Interviewer: The starting design is an antibody Fv facing an HMA domain-containing protein from Coriobacteriales.

The target sequence is: MKYIIKTEGLMCGHCDASVETELLKVAGVTDADADHETQTVEVETSEAVDTNLLAQAVHAAGEKFHALSVTEA

The starting design is: VH: QVQLVQSGAEVKKPGSSVKVSCKASGYTFSNHVIHWVRQAPGQGLEWMGEIPVEFGITDYNQRFKGRVTITADESTSTAYMELSSLRSEDTAVYYCARIYSERHLALSIWGQGTLVTVSS VL: DIVMTQTPLSLSVTPGQPASISCRSSQSLVDSEGNIYLHWYLQKPGQSPQLLIYEGSNRESGVPDRFSGSGSGTDFTLKISRVEAEDVGVYYCMQTFDDPYTFGQGTKLEIK

Backbone model:
């Protein structure tokens, strides 16, 4: 499955990498591609994932990082 | 027009609580973060906390030691800030604010402010 | 908490003359990629704060080009090239590098 996360607060490539690292810890997530230029994260999963867990992972990467919305692509 | 409109002034006694509302219009409320900032009379600005509306993962300034609760009601496009165990030093104007663009961390849209007076 | 220190705390300026306000932080507000987490606000009498400069030097939409921000690390400056009567109010710097976000104590600008 594929999810698109709209974010706030990602400023750099290090921010992108930190968010990707935290998302990959979520069960079922197989890939994550964060882009601070567009404030989007593309997440691939092997199964349906609770979007609250995706939002929590984004915030776990940094206190100023927030998931604003999550949509299934 | 993007707007944040706050509830009216309140007078409270020490030890009570206050709940200030912030009604949003002109944008999709659930897609943004609402911040709360206060200003004591003749003093500077103090950030209180924030709520990303969709998921509700709040952050608080620890100076309030659990006295502040920030919530949002998507059905009414309204954010709330509740401050409990009020003290006279909590007398302030309370603002809600948000970022205009997701790429910035700067607060660019502010409510008109709500005066809360705490007196015995 | 990151402490933000503004100087001067009050400033009286003849119309048409320049003004300069300094903001110093207790820690660097610049990340490893050079992003600056320092913003400037003006609070006109009886009004809510309004954003002037974000991320060190970027003017917010609608802000006159006589306002400019500069600096890096721990030292930041807001300059007004020619002060006008409408510039009266209290100027604040704000950091968004770390929680809690914090403001300087403010600089009151008056017309002489």

How does the antibody sit?

Designer: None of these binders has been made or assayed, so structures and outcomes alike are predictions. I mark binder residues HC or LC for the heavy or light chain, and unmarked residues belong to the target. Numbering runs sequentially along each chain, without an antibody scheme.

In CDR-H2, HC F55 lies across a target helix and strand, against T51, N52, A55, A67, S69 and V70. HC V33, HC E50 and HC P52 gather around H66, while CDR-H3 reaches E8, G9, E37 and Q39. CDR-L1 covers M11 through G13, and CDR-L3 meets the loop carrying E63 and K64.

Interviewer: The first candidate combines HC E54G and LC D98E. What happens?

Designer: HC E54 only grazes L68, and LC D98 has no steady partner. The pair ranks lower, so the start remains the working design. The glycine loses touch with the target, and the glutamate brushes E63. Extra loop flexibility or an acid near an acid could be responsible.

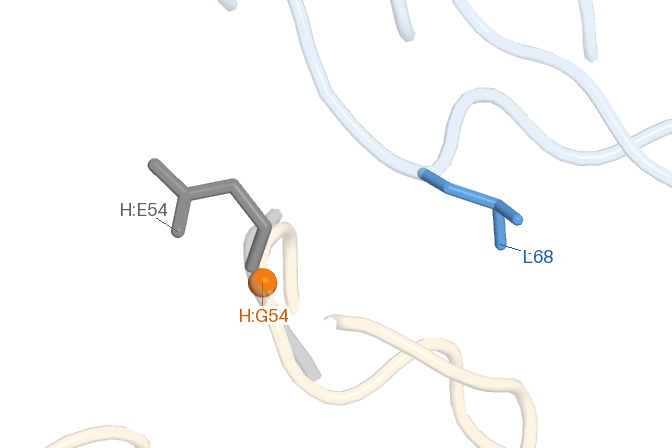
HC E54G is shown near target L68, with the old side chain gray, the new one orange and target residues blue, as in all close-ups. Dashes in these pictures mark polar contacts in a single prediction; the text follows the consensus of the predictions, so the two can differ.

Interviewer: What about HC N31E with HC D59E?

Designer: HC N31, in CDR-H1, skims L68 and S69, while HC D59, in CDR-H2, hydrogen-bonds to H59. This candidate ranks higher and becomes the working design. HC E59 keeps that bond and rests against H59 and the like-charged E63, while HC E31 just reaches L68. LC D31 gains contact with C12, but HC E102 loses its backbone bond to G9. These mixed changes leave the gain unexplained.

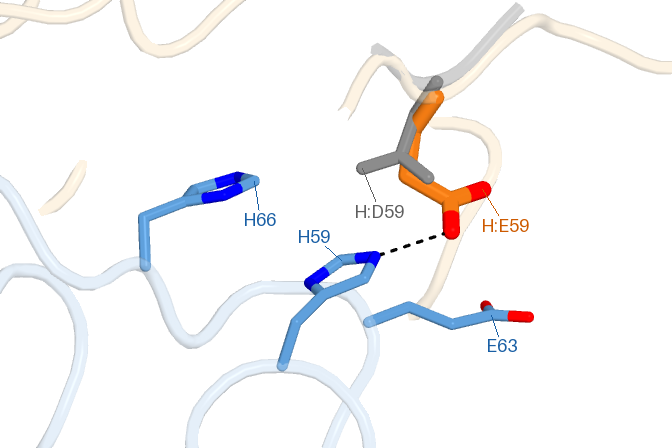
HC D59E is shown with target H59, E63 and H66.

Interviewer: And LC Y101D alone?

Designer: That CDR-L3 tyrosine makes only glancing contact with K64. The substitution is predicted to boost binding, and it is kept. The aspartate forms a salt bridge with K64, as LC D99 now does too, although LC F97 loses its backbone bond there. A short acid probably suits the positive lysine better than a bulky ring does.

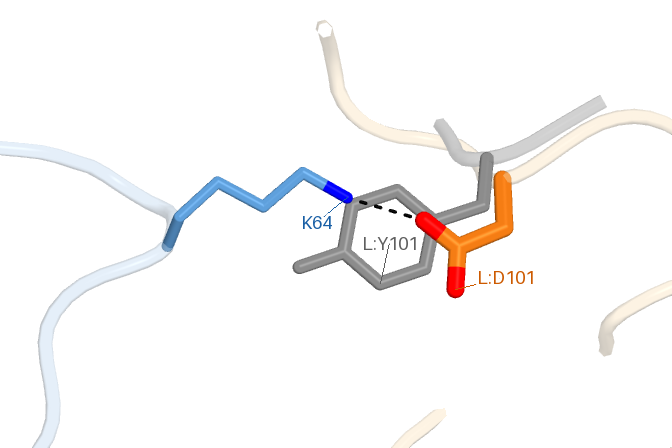
LC Y101D is shown beside target K64.

Interviewer: How do HC H32W and LC S32T fare?

Designer: HC H32 brushes L68, and LC S32 hydrogen-bonds to H14. Together the substitutions are expected to hurt, and both are dropped. The threonine loses that bond, and the tryptophan only skims E8 and L68. It may add bulk without a useful fit, but the two effects cannot be separated.

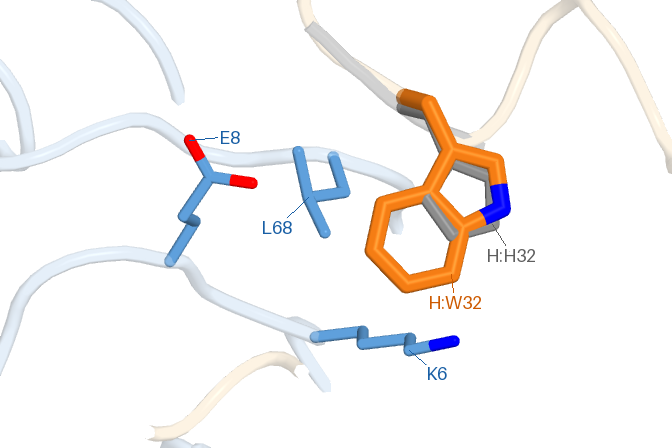
HC H32W is shown with target K6, E8 and L68.

Interviewer: What comes of HC E31G with HC F55I?

Designer: In the working design, HC E31 now forms a salt bridge with K6, and HC F55 spans its helix and strand. The candidate ranks far lower and is set aside. Glycine cannot make the bridge, isoleucine no longer covers T51, N52 or V70, and HC E59 loses H59. Lost charge pairing and reduced coverage may both contribute.

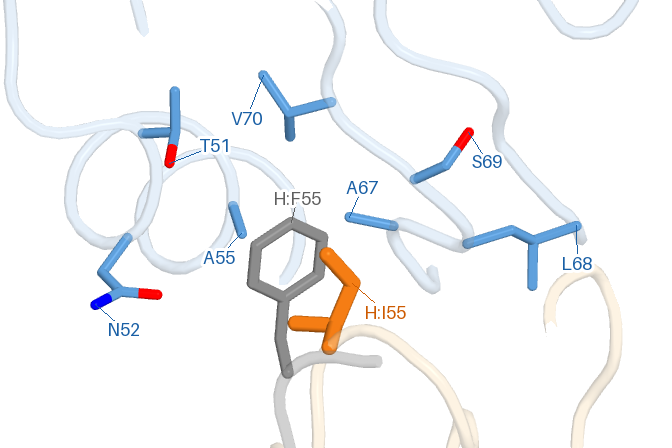
HC F55I is shown against target T51, N52, A55 and A67 through V70.

Interviewer: Suppose we take LC S32K and LC D98S.

Designer: LC S32 bonds to H14, and LC D98 lightly touches K64. The ranking is essentially unchanged, so the working design stays. The lysine finds no steady partner, and the new serine grazes E63 and K64. That suggests the H14 bond is dispensable.

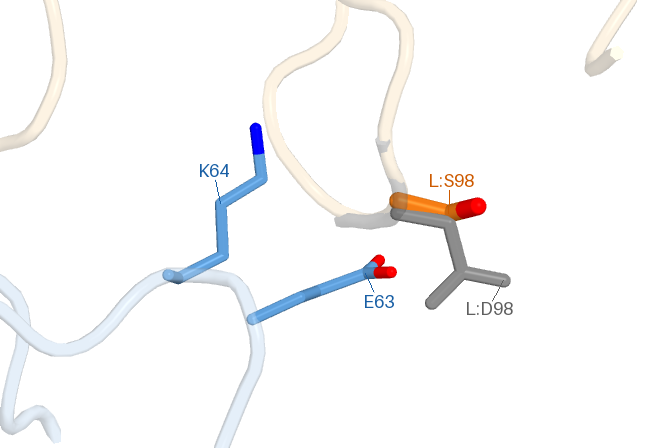
LC D98S is shown near target E63 and K64.

Interviewer: What about HC E31W, HC F55L, HC R103N and LC S32H together?

Designer: The old residues respectively pair with K6, span the helix and strand, skim M11, H36, E37 and Q39, and bond to H14. This set is predicted to diminish binding sharply and is discarded. The tryptophan loses the K6 bridge, and the leucine rests only on A67 and L68. The asparagine keeps the light contacts, and the histidine leans on H14. Suspicion again falls on HC positions 31 and 55, though neither is isolated.

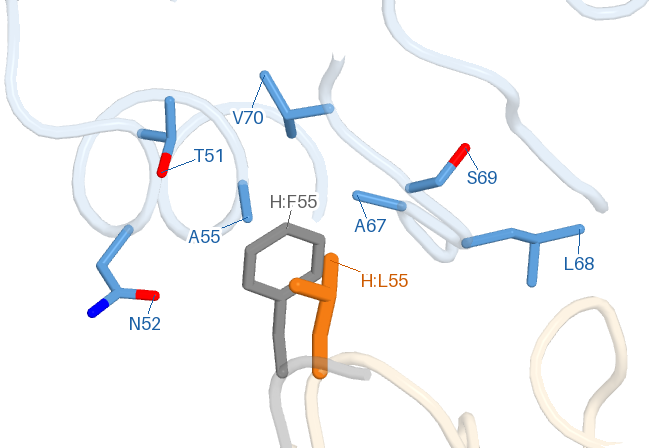
HC F55L is shown against target T51, N52, A55 and A67 through V70.

Interviewer: And HC R103N paired with LC F97L?

Designer: HC R103 has those faint contacts around E37, and LC F97 brushes K64. The candidate ranks about level and is not adopted. The asparagine has no steady contact, while the leucine still brushes K64. Neither large side chain seems essential in this setting.

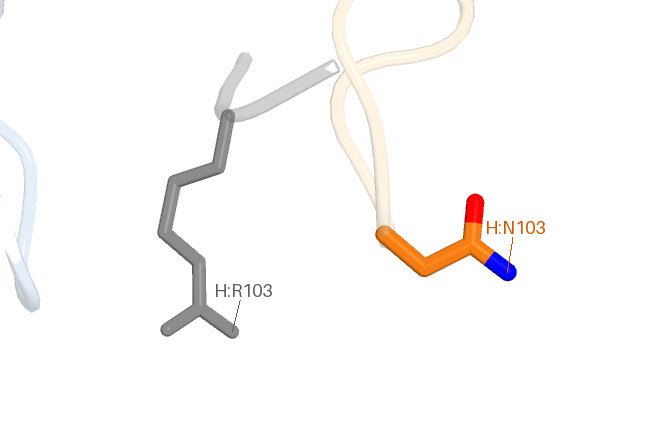
HC R103N is shown with the old binder laid onto the new pose and no target residue close enough to draw.

Interviewer: How about HC E54D, HC E102L, HC R103L and LC F97L?

Designer: HC E102, in CDR-H3, lies against Q39 and, in the working design, again shares a backbone hydrogen bond with G9. The others lightly touch L68, the E37 region and K64, respectively. The combination ranks much lower and is left behind. HC L103 settles against E37, and HC D54 and LC L97 stay peripheral, but HC L102 loses steady contact. Losing the G9 anchor is a plausible cause.

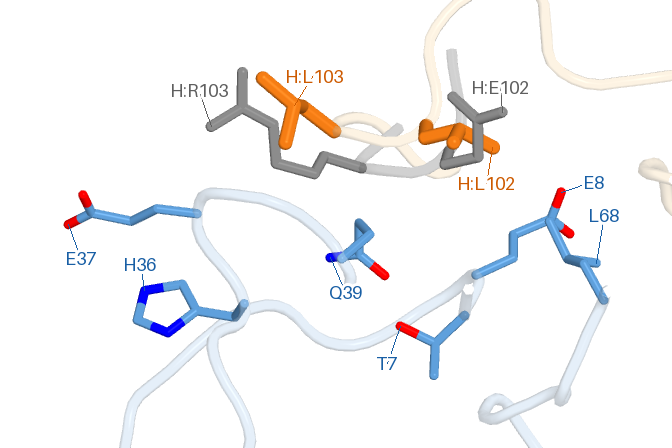
HC E102L and HC R103L are shown with target T7, E8, H36, E37, Q39 and L68.

Interviewer: What do HC E102P and LC D99N do?

Designer: HC E102 holds G9 and Q39, while LC D99 bridges to K64 but sits near the negative E63. This pair is expected to help, and both carry forward. Proline keeps the G9 and Q39 contacts, perhaps while stiffening the loop. Asparagine hydrogen-bonds to K64 and, through its backbone, to E63, probably easing repulsion. Either could supply the gain, which comes despite LC S32 losing its H14 bond.

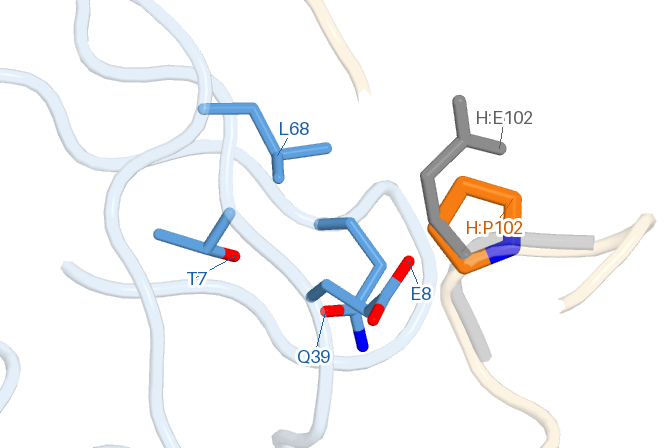
HC E102P is shown with target T7, E8, Q39 and L68.

Interviewer: What happens with HC E31L and HC P52R?

Designer: HC E31 only grazes K6 and L68 in this comparison, and HC P52 sits against H66. The candidate ranks far lower and is dropped. It cannot be placed reliably on the target, so there are no new contacts to interpret. A long arginine might crowd H66, but that is conjecture.

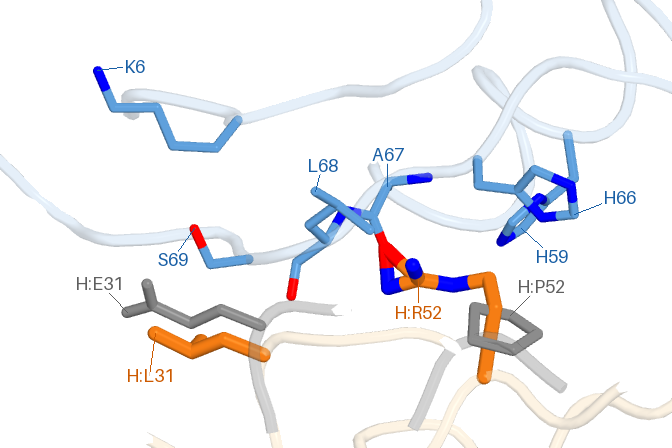
HC P52R and HC E31L are shown with target K6, H59 and H66 through S69.

Interviewer: And HC E59D, HC Y100L, HC S108A and LC D98Q?

Designer: HC E59 bonds to H59, and both it and LC D98 lie near E63. HC Y100 and HC S108, in CDR-H3, have no steady target contact. This set ranks higher and becomes the working design. The restored aspartate keeps the H59 bond, the glutamine skims E63 and K64, and HC R103 gains contact with E37. Less negative charge close to E63 may help. HC L100 and HC A108 remain off the target, so any effect of theirs is presumably indirect.

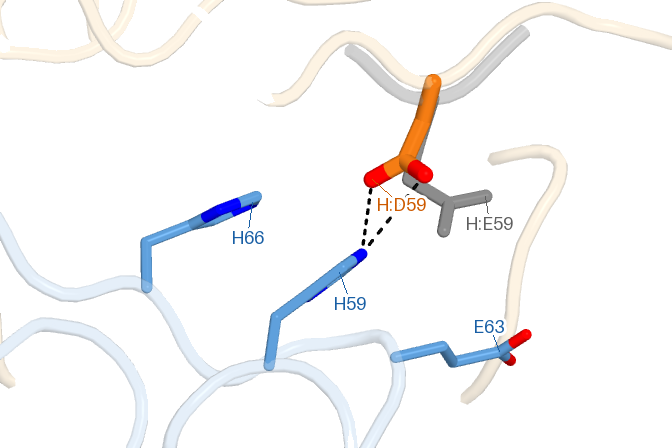
HC E59D is shown with target H59, E63 and H66.

Interviewer: How does HC E31W do alongside HC P102R?

Designer: HC E31 pairs with K6, and HC P102 rests on E8 and Q39 while bonding to G9. The pair is expected to hurt greatly and is not kept. The arginine retains those contacts and adds hydrogen bonds to the backbones of T7 and Q39. However, it brings positive charge near K6 just as the tryptophan removes that lysine's acidic partner, which may outweigh the added contacts.

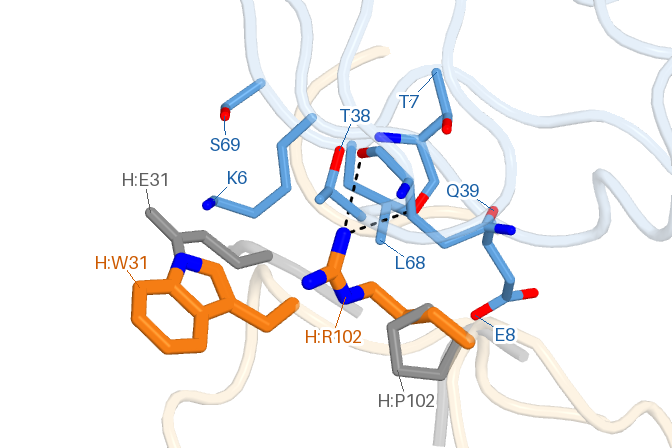
HC P102R and HC E31W are shown with target K6, T7, E8, T38, Q39, L68 and S69.

Interviewer: What about HC F55Y with LC N99V?

Designer: HC F55 covers its usual patch, and LC N99 bonds to E63 and K64. This candidate ranks lower, so the working design stands. Tyrosine gains a hydrogen bond to T51 but loses A67. Valine keeps the backbone bond to E63 but loses the bond to K64, and HC R103 loses contacts with E37. The new bond apparently does not repay those losses.

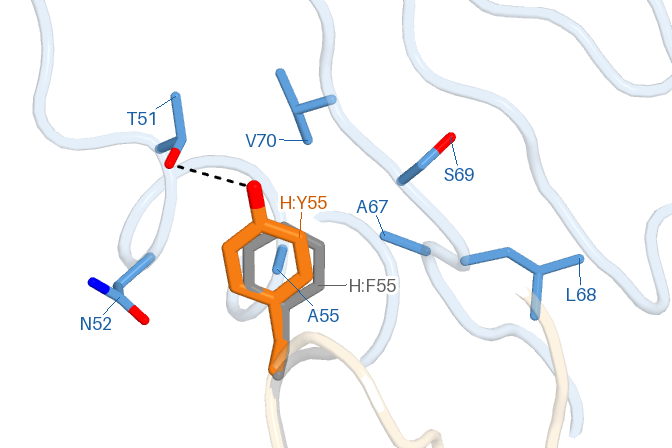
HC F55Y is shown against target T51, N52, A55 and A67 through V70.

Interviewer: And HC P102K with LC N99E?

Designer: The proline meets E8, G9 and Q39, and the asparagine bonds to E63 and K64. Replacing them is predicted to diminish binding greatly, so both stay. Lysine preserves the G9 bond, though HC L105 loses its contact with G9. Glutamate puts negative charge back beside E63 and makes no bond to K64. Repulsion and a looser CDR-H3 are both plausible causes.

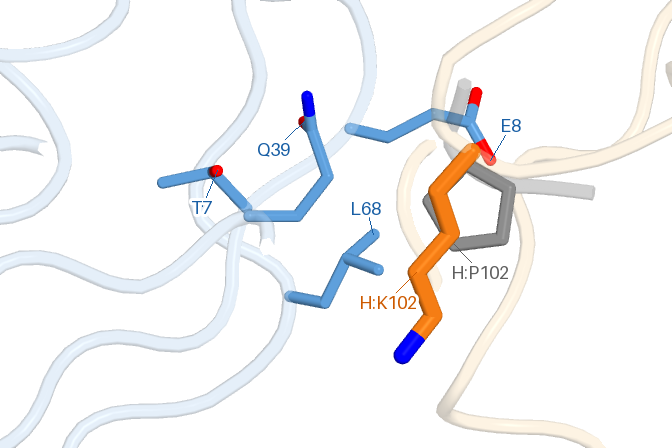
HC P102K is shown with target T7, E8, Q39 and L68.

Interviewer: What follows from HC V33E and HC R103H?

Designer: HC V33 nestles against E8 and H66, and HC R103 now forms a salt bridge with E37. The candidate ranks much lower and is discarded. Histidine keeps a bond to the E37 backbone but loses the bridge, while the new glutamate sits close to E8. I suspect those facing acids, since removing the arginine is tolerated in an earlier design, though there it has no bridge to lose.

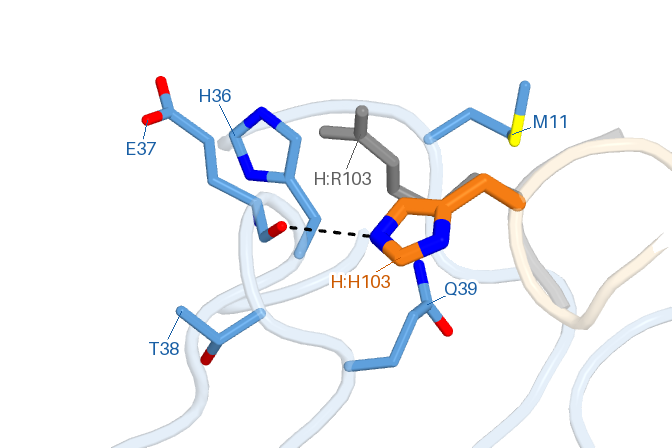
HC R103H is shown with target M11 and H36 through Q39.

Interviewer: How do HC P52Q and LC E33D fare?

Designer: HC P52 touches H66, while LC E33 rests on C12 and hydrogen-bonds to the G13 backbone. The pair is expected to hurt and is not adopted. The H66 and C12 contacts survive, but the G13 bond disappears, as does the contact between HC L105 and G9. Aspartate may be too short, and losing the proline may also alter CDR-H2.

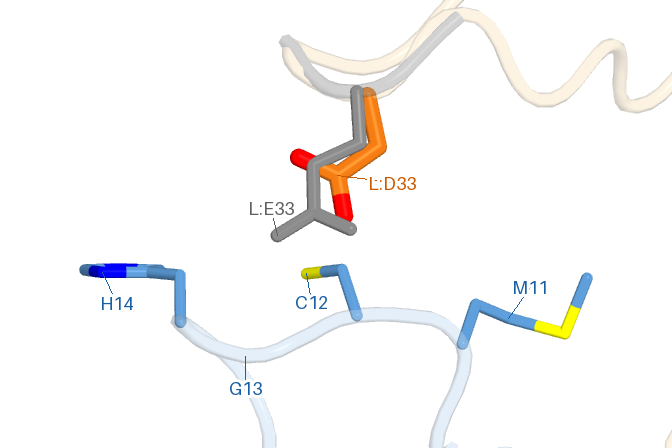
LC E33D is shown with target M11, C12, G13 and H14.

Interviewer: Which design comes out best overall?

Designer: The working design carrying HC N31E, HC Y100L, HC E102P, HC S108A, LC D98Q, LC D99N and LC Y101D, with HC position 59 back at aspartate. It ranks far higher than the start, and its interface is predicted with confidence.

Its sequence is: VH: QVQLVQSGAEVKKPGSSVKVSCKASGYTFSEHVIHWVRQAPGQGLEWMGEIPVEFGITDYNQRFKGRVTITADESTSTAYMELSSLRSEDTAVYYCARILSPRHLALAIWGQGTLVTVSS VL: DIVMTQTPLSLSVTPGQPASISCRSSQSLVDSEGNIYLHWYLQKPGQSPQLLIYEGSNRESGVPDRFSGSGSGTDFTLKISRVEAEDVGVYYCMQTFQNPDTFGQGTKLEIK

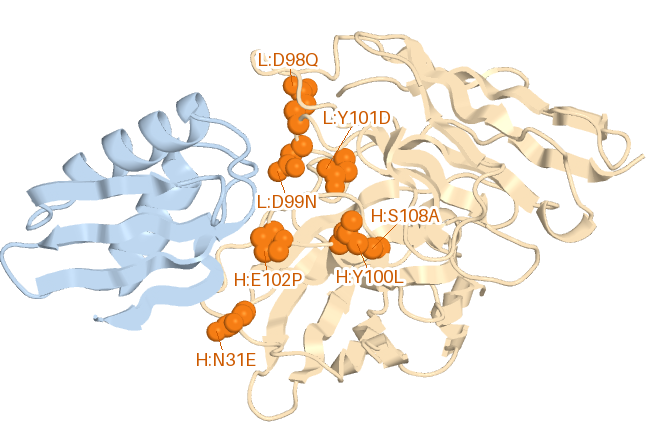
The whole final complex is shown with the target pale blue, the binder pale orange and side chains that differ from the start as orange spheres.

Interviewer: So what does this target want from a binder?

Designer: The predictions favor carefully placed charge. The clearest case is aspartate at LC position 101 facing K64, the only substitution assessed alone. The other preferences are inferred from combinations. Near E63, they point to neutral polar side chains, as in LC Q98 and LC N99. An acid at HC position 31 suits K6, and HC R103 complements E37, although its importance seems to depend on the surrounding design.

For shape, the predictions favor the broad ring of HC F55 across the helix and strand, with compact HC V33 and HC P52 against H66. Proline at HC position 102 preserves the backbone bond to G9, and LC E33 has the length to reach G13.

They argue against smaller aliphatic residues at HC position 55, acids crowding E8 or E63, and positive charge beside K6. Extra contacts alone are not expected to improve binding when the neighboring charges are mismatched.